# Editing a nanobody against a Peptoniphilus cupin protein

The target, a cupin domain-containing protein from Peptoniphilus: MKNLDEGKIIDIKSFLDYKEGEITNLELANNDGLKLIMMAFDKETGLKPHAAPGDTLLLALEGKAKILVGDNEFIISEGEEIVLIMGIIHNVTSQGKFKMLLILEKEN

The starting nanobody: DVQLVESGGGLVQPGGSLRLSCAASESNYLKGYMAWYRQGPGEQRELVAVIYSSGSIYYADSVKGRFTISRDNAKNMVYLLMSNLRPEDTAVYYCNRGSNSPWGQGTQVTVSS

A model of the two together, with the target as the first chain:
Amino acid sequence: MKNLDEGKIIDIKSFLDYKEGEITNLELANNDGLKLIMMAFDKETGLKPHAAPGDTLLLALEGKAKILVGDNEFIISEGEEIVLIMGIIHNVTSQGKFKMLLILEKEN
Amino acid sequence: DVQLVESGGGLVQPGGSLRLSCAASESNYLKGYMAWYRQGPGEQRELVAVIYSSGSIYYADSVKGRFTISRDNAKNMVYLLMSNLRPEDTAVYYCNRGSNSPWGQGTQVTVSS
């Protein structure tokens, strides 16, 4: 793990700040099997449609976002999760300020 | 399992145009969201365009303004009209939903003078 305090109880979302009109990110781990990234979305920001590069667990840490997965639209809120299967076309659009954690499972 | 067949590729000069076609073995499959991808030599497959069941459309920045994705529900076909082609558009083109669908053989587009 990197970019986090070790050996104490932490609030992980406090380690990444919002930036006006932008999406910021913090890489927490990147090894042969796994990539772990936290992202912070300012209001009215979003990721363009793209294919998931591997099976991905998306955890909402605070706020809400609209997620389009194929033709299916969801609202994800703090404490909720969604699994994106490798290759699935999706986007993410914040509804207000939004933070999420991504766990990407890499292919061997 | 649905079979997807791409066609319409070929050799064209820079600035030329081609229309790719996507057919599916099951009726109504192409009424849902569908995408075009391409894979250049030695490259990973990349998303080019998406057409959603709603009719909403997304284009990758590299092709925006030059490529047009469309659907003909009567013919059960999805198309990619490629205009003002450049050498960097040379690739095998595939239609797919990205997950849980088998990939077709693709159709080769080669842009060369």
């Amino acid at each position: 793990m990197k970019n986090l305090d070790e050996g104490k109880i932490i609030d992980i979302k406090s380690f990444l700040d919002y930036k006006e009109g932008e999406i910021t990110n913090l890489e927490l781990a990147n090894n042969d099997g796994l990539k772990l990234i936290m992202m912070a979305f300012d209001k009215e920001t979003g990721l363009k449609p793209h294919a998931a590069p591997g099976d991905t667990l998306l955890l909402a840490l605070e706020g809400k976002a609209k997620i389009l997965v194929g033709d299916n639209e969801f609202i994800i809120s703090e404490g909720e999760e969604i699994v994106l299967i490798m290759g699935i076309i999706h986007n993410v659009t914040s509804q207000g300020k939004f933070k999420m954690l991504l766990i990407l499972e890499k292919e061997n | 399992d649905v079979q997807l067949v791409e066609s319409g590729g070929g050799l064209v000069q820079p600035g030329g145009s081609l229309r790719l076609s996507c057919a599916a073995s099951e009726s109504n499959y192409l009424k849902g969201y569908m995408a075009w991808y391409r894979q250049g030599p030695g490259e990973q497959r990349e998303l080019v365009a998406v057409i959603y069941s709603s009719g909403s459309i997304y284009y990758a920045d590299s092709v925006k303004g030059r490529f047009t994705i469309s659907r003909d529900n009567a013919k059960n076909m999805v198309y990619l009209l490629m205009s003002n082609l450049r050498p960097e558009d040379t690739a095998v083109y595939y239609c797919n939903r990205g997950s849980n669908s088998p990939w077709g053989q693709g159709t080769q587009v080669t842009v060369s003078s």

The site lay mostly on target loops, at Lys48 to His50, Gly70 and Asp71, and Ile85 to Ile89, with Leu68 on a strand. In the nanobody, Tyr33 of CDR1 and Ser53 of CDR2 hydrogen-bonded to target Asp71. Tyr52 and Tyr58 of CDR2 rested on the target, as did Ser99 of CDR3, and framework Asp61 formed a salt bridge with target Lys48.

Numbering is sequential along each chain, not by an antibody scheme. Every structure and outcome here came from computation, and nothing was measured. Each step edited the nanobody and was compared with the parent sequence, the best design up to that point.

## Step 1: Tyr52Leu, Ser53Asp, Tyr58Phe

With Tyr52Leu, Ser53Asp and Tyr58Phe, the design ranked far worse. Tyr52 had covered target Leu68 and Gly70, and Tyr58 target Lys48 and Pro49, but the variant found no dependable placement. An aspartate facing target Asp71 may also have been repelled.

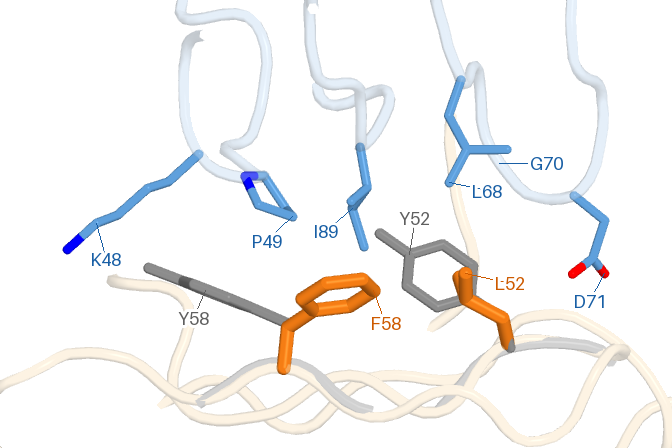
Tyr52Leu and Tyr58Phe on the parent's pose near target Lys48, Pro49 and Leu68, with old side chains gray, new ones orange and target residues blue. Here and below, any dashes link polar atoms that lie close in one sampled model; the text follows the consensus of the predictions, so the two can differ.

## Step 2: Val50Ile, Tyr52Leu, Ser54Ile

Val50Ile, Tyr52Leu and Ser54Ile gave a large predicted loss. Val50 had touched target Ile89, while Ser54 had no lasting contact. With no trustworthy complex to inspect, the missing ring at 52 was only a suspect.

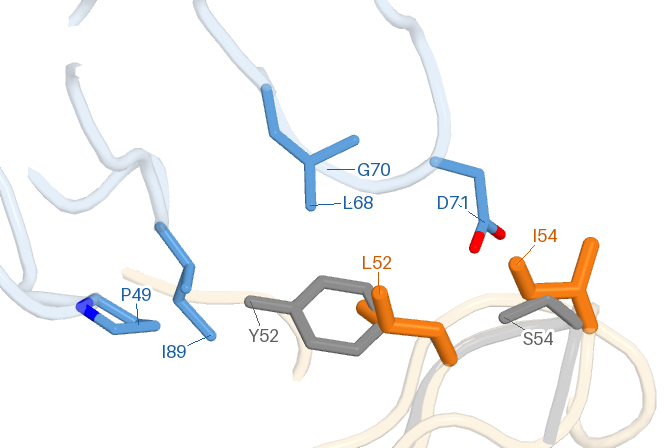
Tyr52Leu and Ser54Ile on the parent's pose, with target Leu68, Gly70 and Asp71.

## Step 3: Gly32Lys, Tyr58Pro, Arg97Lys

The calculation strongly disfavored Gly32Lys, Tyr58Pro and Arg97Lys, leaving the binding mode uncertain. Gly32 and Arg97 had only grazed the target. Proline removed the ring lying on target Lys48 and Pro49, and could have distorted the nanobody's backbone.

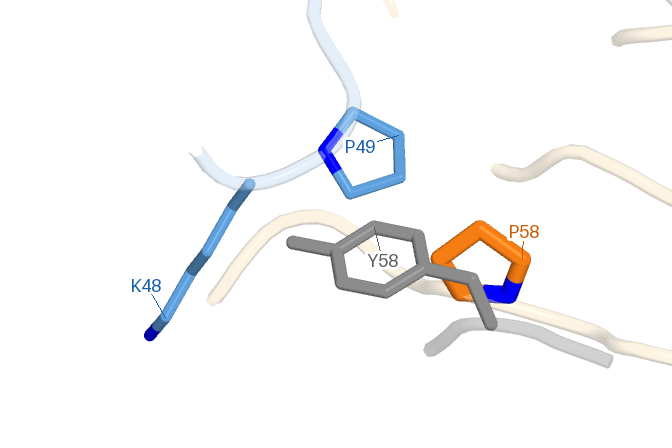
Tyr58Pro beside target Lys48 and Pro49.

## Step 4: Tyr33Phe, Tyr58Ser, Gly98Val

Predicted affinity was much lower with Tyr33Phe, Tyr58Ser and Gly98Val, and no clear arrangement emerged. Phenylalanine kept a ring at 33, but serine gave up the one at 58. Valine may have crowded target Met86 to Ile88, which Gly98 had skimmed.

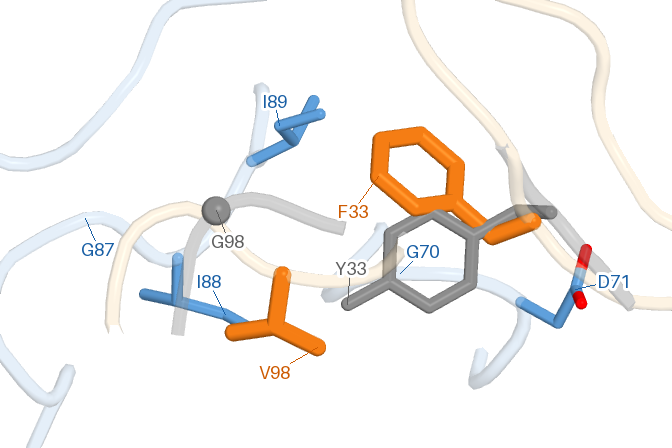
Tyr33Phe and Gly98Val on the parent's pose, with target Asp71, Gly87 and Ile89.

## Step 5: Gly32Lys, Ala35Leu, Val50Leu

Gly32Lys, Ala35Leu and Val50Leu were expected to reduce affinity sharply. Ala35 and Val50 both bordered target Ile89. Leucine suits such a nonpolar neighbor chemically, so the loss of a defined complex may have reflected a shortage of room.

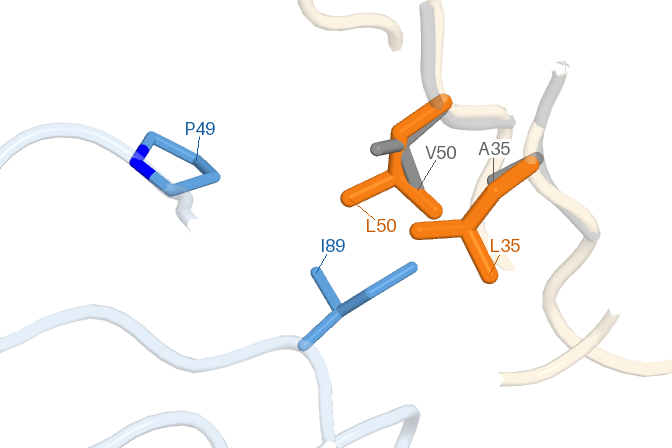
Val50Leu and Ala35Leu on the parent's pose, with target Pro49 and Ile89.

## Step 6: Tyr52Glu, Tyr58Trp, Gly98Asp

Tyr52Glu, Tyr58Trp and Gly98Asp ranked far below the parent sequence, without a reliable fit. The two acids were probably poor partners for the nonpolar surfaces around target Leu68 and Ile88. Tryptophan's own effect could not be separated.

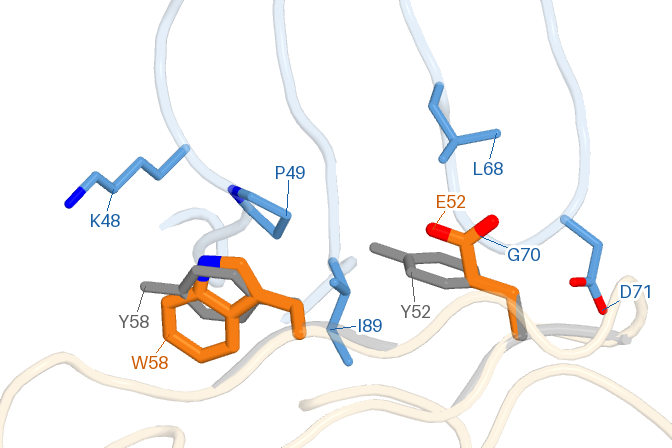
Tyr52Glu and Tyr58Trp on the parent's pose, with target Lys48, Pro49 and Leu68.

## Step 7: Tyr52Phe, Ser53Leu, Tyr58Arg

A large predicted loss followed Tyr52Phe, Ser53Leu and Tyr58Arg, and the docking became uncertain. Leucine replaced a hydroxyl that had bonded to target Asp71, and arginine brought positive charge toward target Lys48. Either might have mattered.

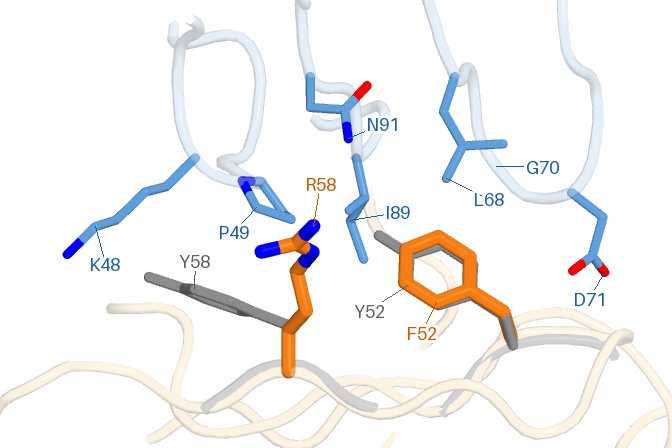
Tyr52Phe and Tyr58Arg on the parent's pose, with target Lys48, Pro49 and Leu68.

## Step 8: Gly32Arg, Tyr52Met, Ser99Lys

Gly32Arg, Tyr52Met and Ser99Lys were heavily disfavored by the calculation, which settled on no binding mode. Ser99 had nestled against target Ile85, Gly87 and Ile88, an unlikely home for a long, charged side chain. Methionine also lacked the flat face of Tyr52.

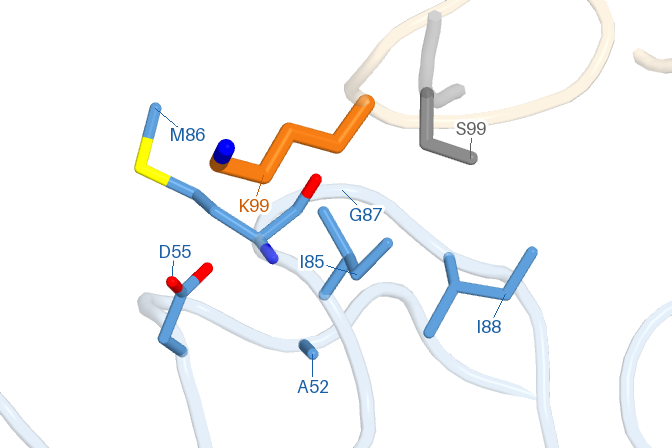
Ser99Lys on the parent's pose, with target Ile85, Gly87 and Ile88.

## Step 9: Tyr33Leu, Ser53Asn, Arg97His

Tyr33Leu, Ser53Asn and Arg97His were expected to enhance affinity, and this variant became the parent sequence. Leu33 stopped packing against target Asp71 but kept its backbone hydrogen bond there, along with its contacts to Gly70 and Ile89. Asn53 also kept a backbone bond to Asp71, while simple packing replaced serine's other hydrogen bond. His97 made no persistent contact.

Elsewhere, nanobody Gly98 gained a backbone-to-backbone hydrogen bond with target Ile89, and Ser99 lost its packing on Ile88. The new bond may have helped, but no single edit could be credited.

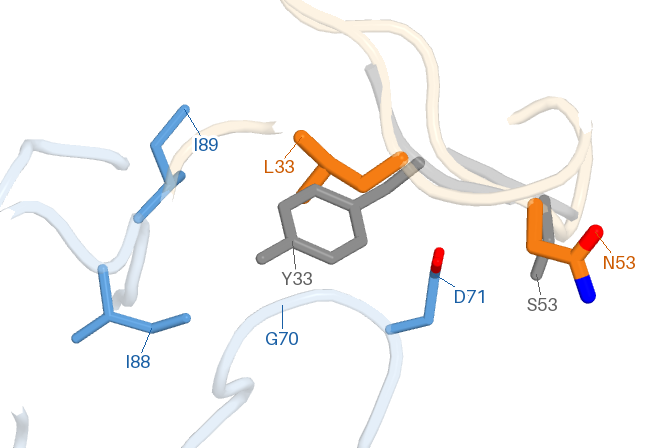
Tyr33Leu and Ser53Asn beside target Gly70, Asp71 and Ile89.

## Step 10: Asn53Gly, His97Arg, Ser99Ala

Asn53Gly, His97Arg and Ser99Ala ranked better, and all three were carried into the next parent sequence. Gly53 held the backbone bond to target Asp71 with no side chain at all. The restored Arg97 just brushed target Ile89. Ala99 kept serine's backbone bond to target Gly87 and added packing against Ile85 and Ile88, plausibly because a methyl group suits isoleucines better than a hydroxyl does.

The predicted gain came even though nanobody Leu47 and Gly98 lost their respective packing and hydrogen bond with target Ile89.

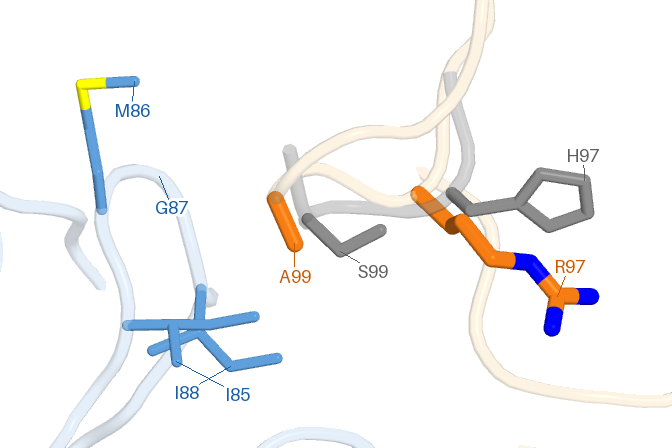
Ser99Ala and His97Arg beside target Ile85 to Ile88.

## Step 11: Ala35Ile, Arg97Val, Ala99Tyr

Predicted affinity fell steeply with Ala35Ile, Arg97Val and Ala99Tyr, and no credible complex remained. Ala35 and Arg97 had lightly touched target Ile89. Tyrosine may have been too bulky for the place where Ala99 met target Ile85 and Ile88.

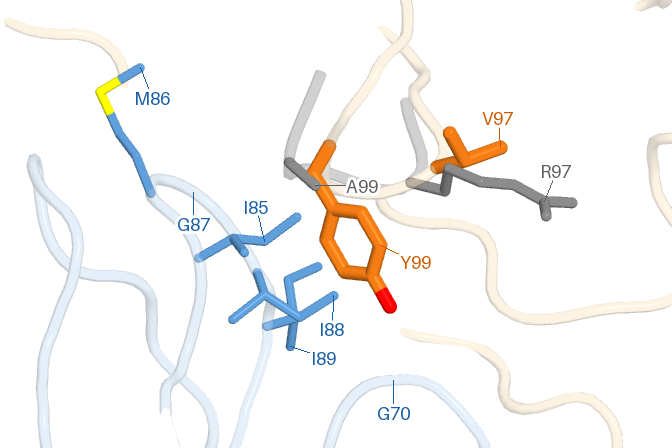
Ala99Tyr and Arg97Val on the parent's pose, with target Ile85 to Ile89.

## Step 12: Leu33Lys, Tyr52Lys, Gly98Leu

Leu33Lys, Tyr52Lys and Gly98Leu ranked much worse, with the placement unresolved. Although target Asp71 was nearby, the lysines replaced side chains that had covered nonpolar Ile89 and Leu68. Leucine at 98 may also have obstructed the approach to target Gly87.

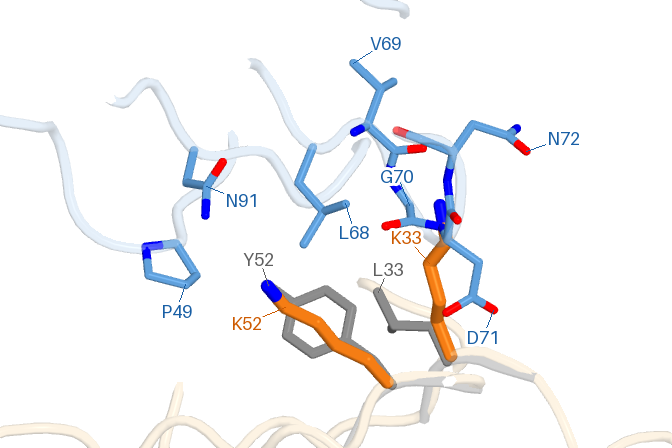
Leu33Lys and Tyr52Lys on the parent's pose, with target Leu68, Gly70 and Asp71.

## Step 13: Tyr52Phe, Arg97Gln, Ala99Glu

The calculation strongly disfavored Tyr52Phe, Arg97Gln and Ala99Glu, and could not position the variant reliably. Phenylalanine removed only a hydroxyl, whereas glutamate put a charge beside target Ile85 and Ile88. This step therefore could not establish whether that hydroxyl mattered.

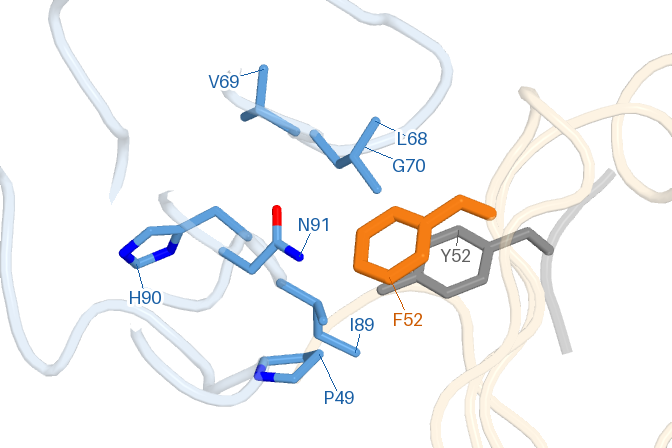
Tyr52Phe beside target Leu68, Gly70 and Ile89.

## Step 14: Ala35Val, Tyr52Ile, Tyr58Ser

Ala35Val, Tyr52Ile and Tyr58Ser produced a large predicted loss and an ill-defined complex. Both CDR2 rings were gone, probably leaving target Leu68, Gly70, Lys48 and Pro49 poorly covered. Valine also added bulk beside target Ile89.

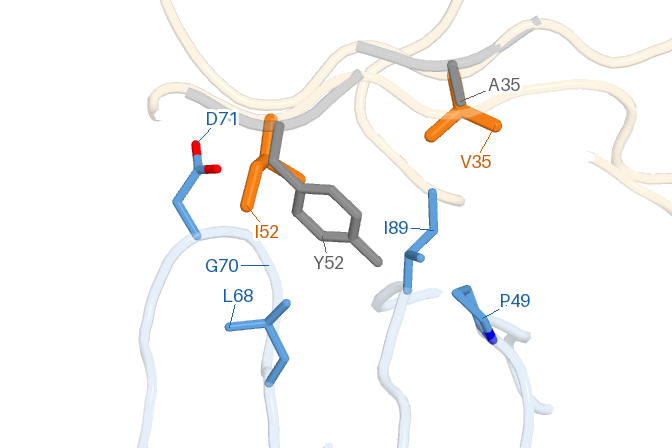
Tyr52Ile and Ala35Val on the parent's pose, with target Leu68, Gly70 and Ile89.

## Step 15: Gly32Tyr, Leu33Tyr, Ala99Gln

Predicted affinity was lower with Gly32Tyr, Leu33Tyr and Ala99Gln. Tyr32 merely grazed target Asp71, as glycine had. Tyr33 packed against Asp71 again, and nanobody Leu47 regained target Ile89. Gln99 still reached both target Ile85 and Ile88 but lost the backbone bond to Gly87, which may have outweighed the added packing.

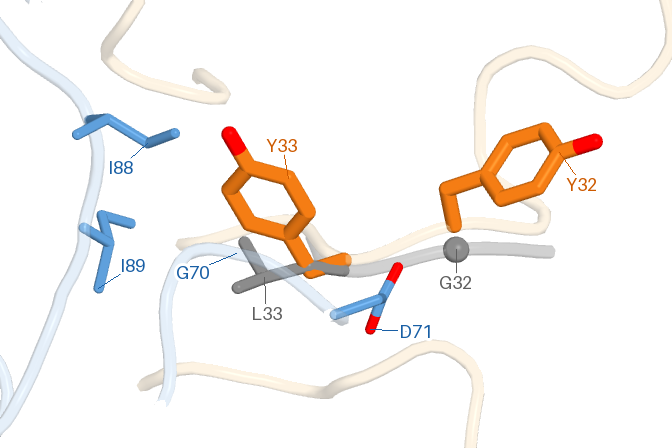
Leu33Tyr and Gly32Tyr beside target Gly70, Asp71 and Ile89.

## Step 16: Gly32His, Leu33Ser, Tyr58Ala

Gly32His, Leu33Ser and Tyr58Ala were expected to reduce affinity greatly, and gave no convincing complex. Serine and alanine probably offered too little surface to replace Leu33 against target Ile89 and Tyr58 against target Lys48 and Pro49.

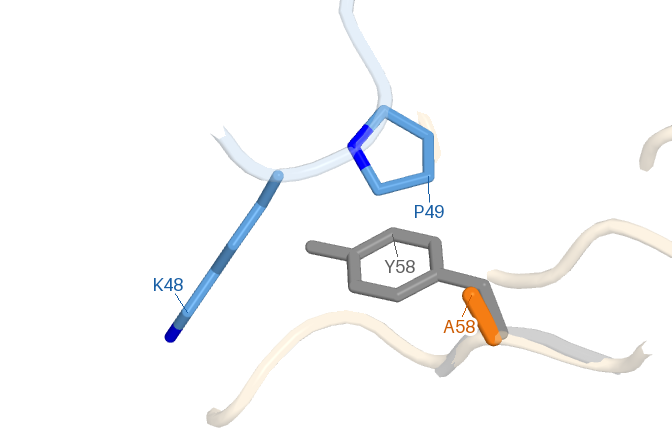
Tyr58Ala on the parent's pose, with target Lys48 and Pro49.

## The final design

The best design overall came from step 10: DVQLVESGGGLVQPGGSLRLSCAASESNYLKGLMAWYRQGPGEQRELVAVIYGSGSIYYADSVKGRFTISRDNAKNMVYLLMSNLRPEDTAVYYCNRGANSPWGQGTQVTVSS

It differed from the start by Tyr33Leu, Ser53Gly and Ser99Ala. It ranked far better than the starting nanobody, and its interface was predicted with confidence.

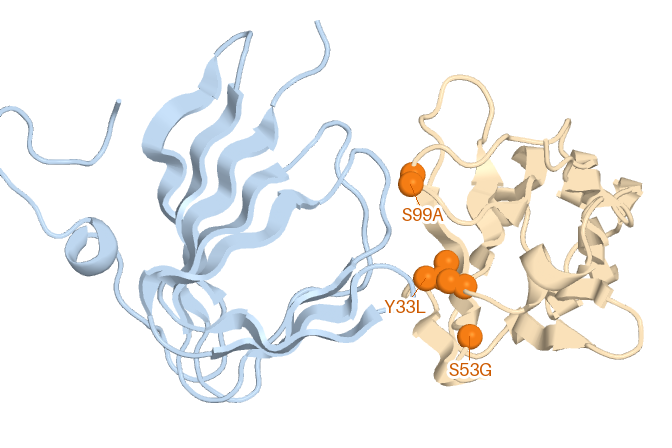
The final complex, with the target pale blue, the nanobody pale orange and the side chains that differ from the start as orange spheres.

## What the target wanted from a binder

The predictions favored compact residues at three nanobody positions: leucine at 33 against target Gly70 and Ile89, glycine at 53 by Asp71, and alanine at 99 against Ile85 and Ile88. Each made a backbone hydrogen bond, 33 and 53 to Asp71 and 99 to Gly87.

They also favored keeping Tyr52 over target Leu68 and Gly70, and Tyr58 over Lys48 and Pro49. Every variant that replaced either ranked far worse. Val50 against target Ile89 and the salt bridge from Asp61 to target Lys48 completed the interface.

Because edits always came in groups, the warnings remained inferences. The predictions argued against enlarging nanobody Gly32, Ala35, Val50, Gly98 or Ala99, and against placing charges at 33, 52, 53, 58 or 99. They favored modest nonpolar side chains that let the backbone reach the target's loops, with both CDR2 tyrosines left in place.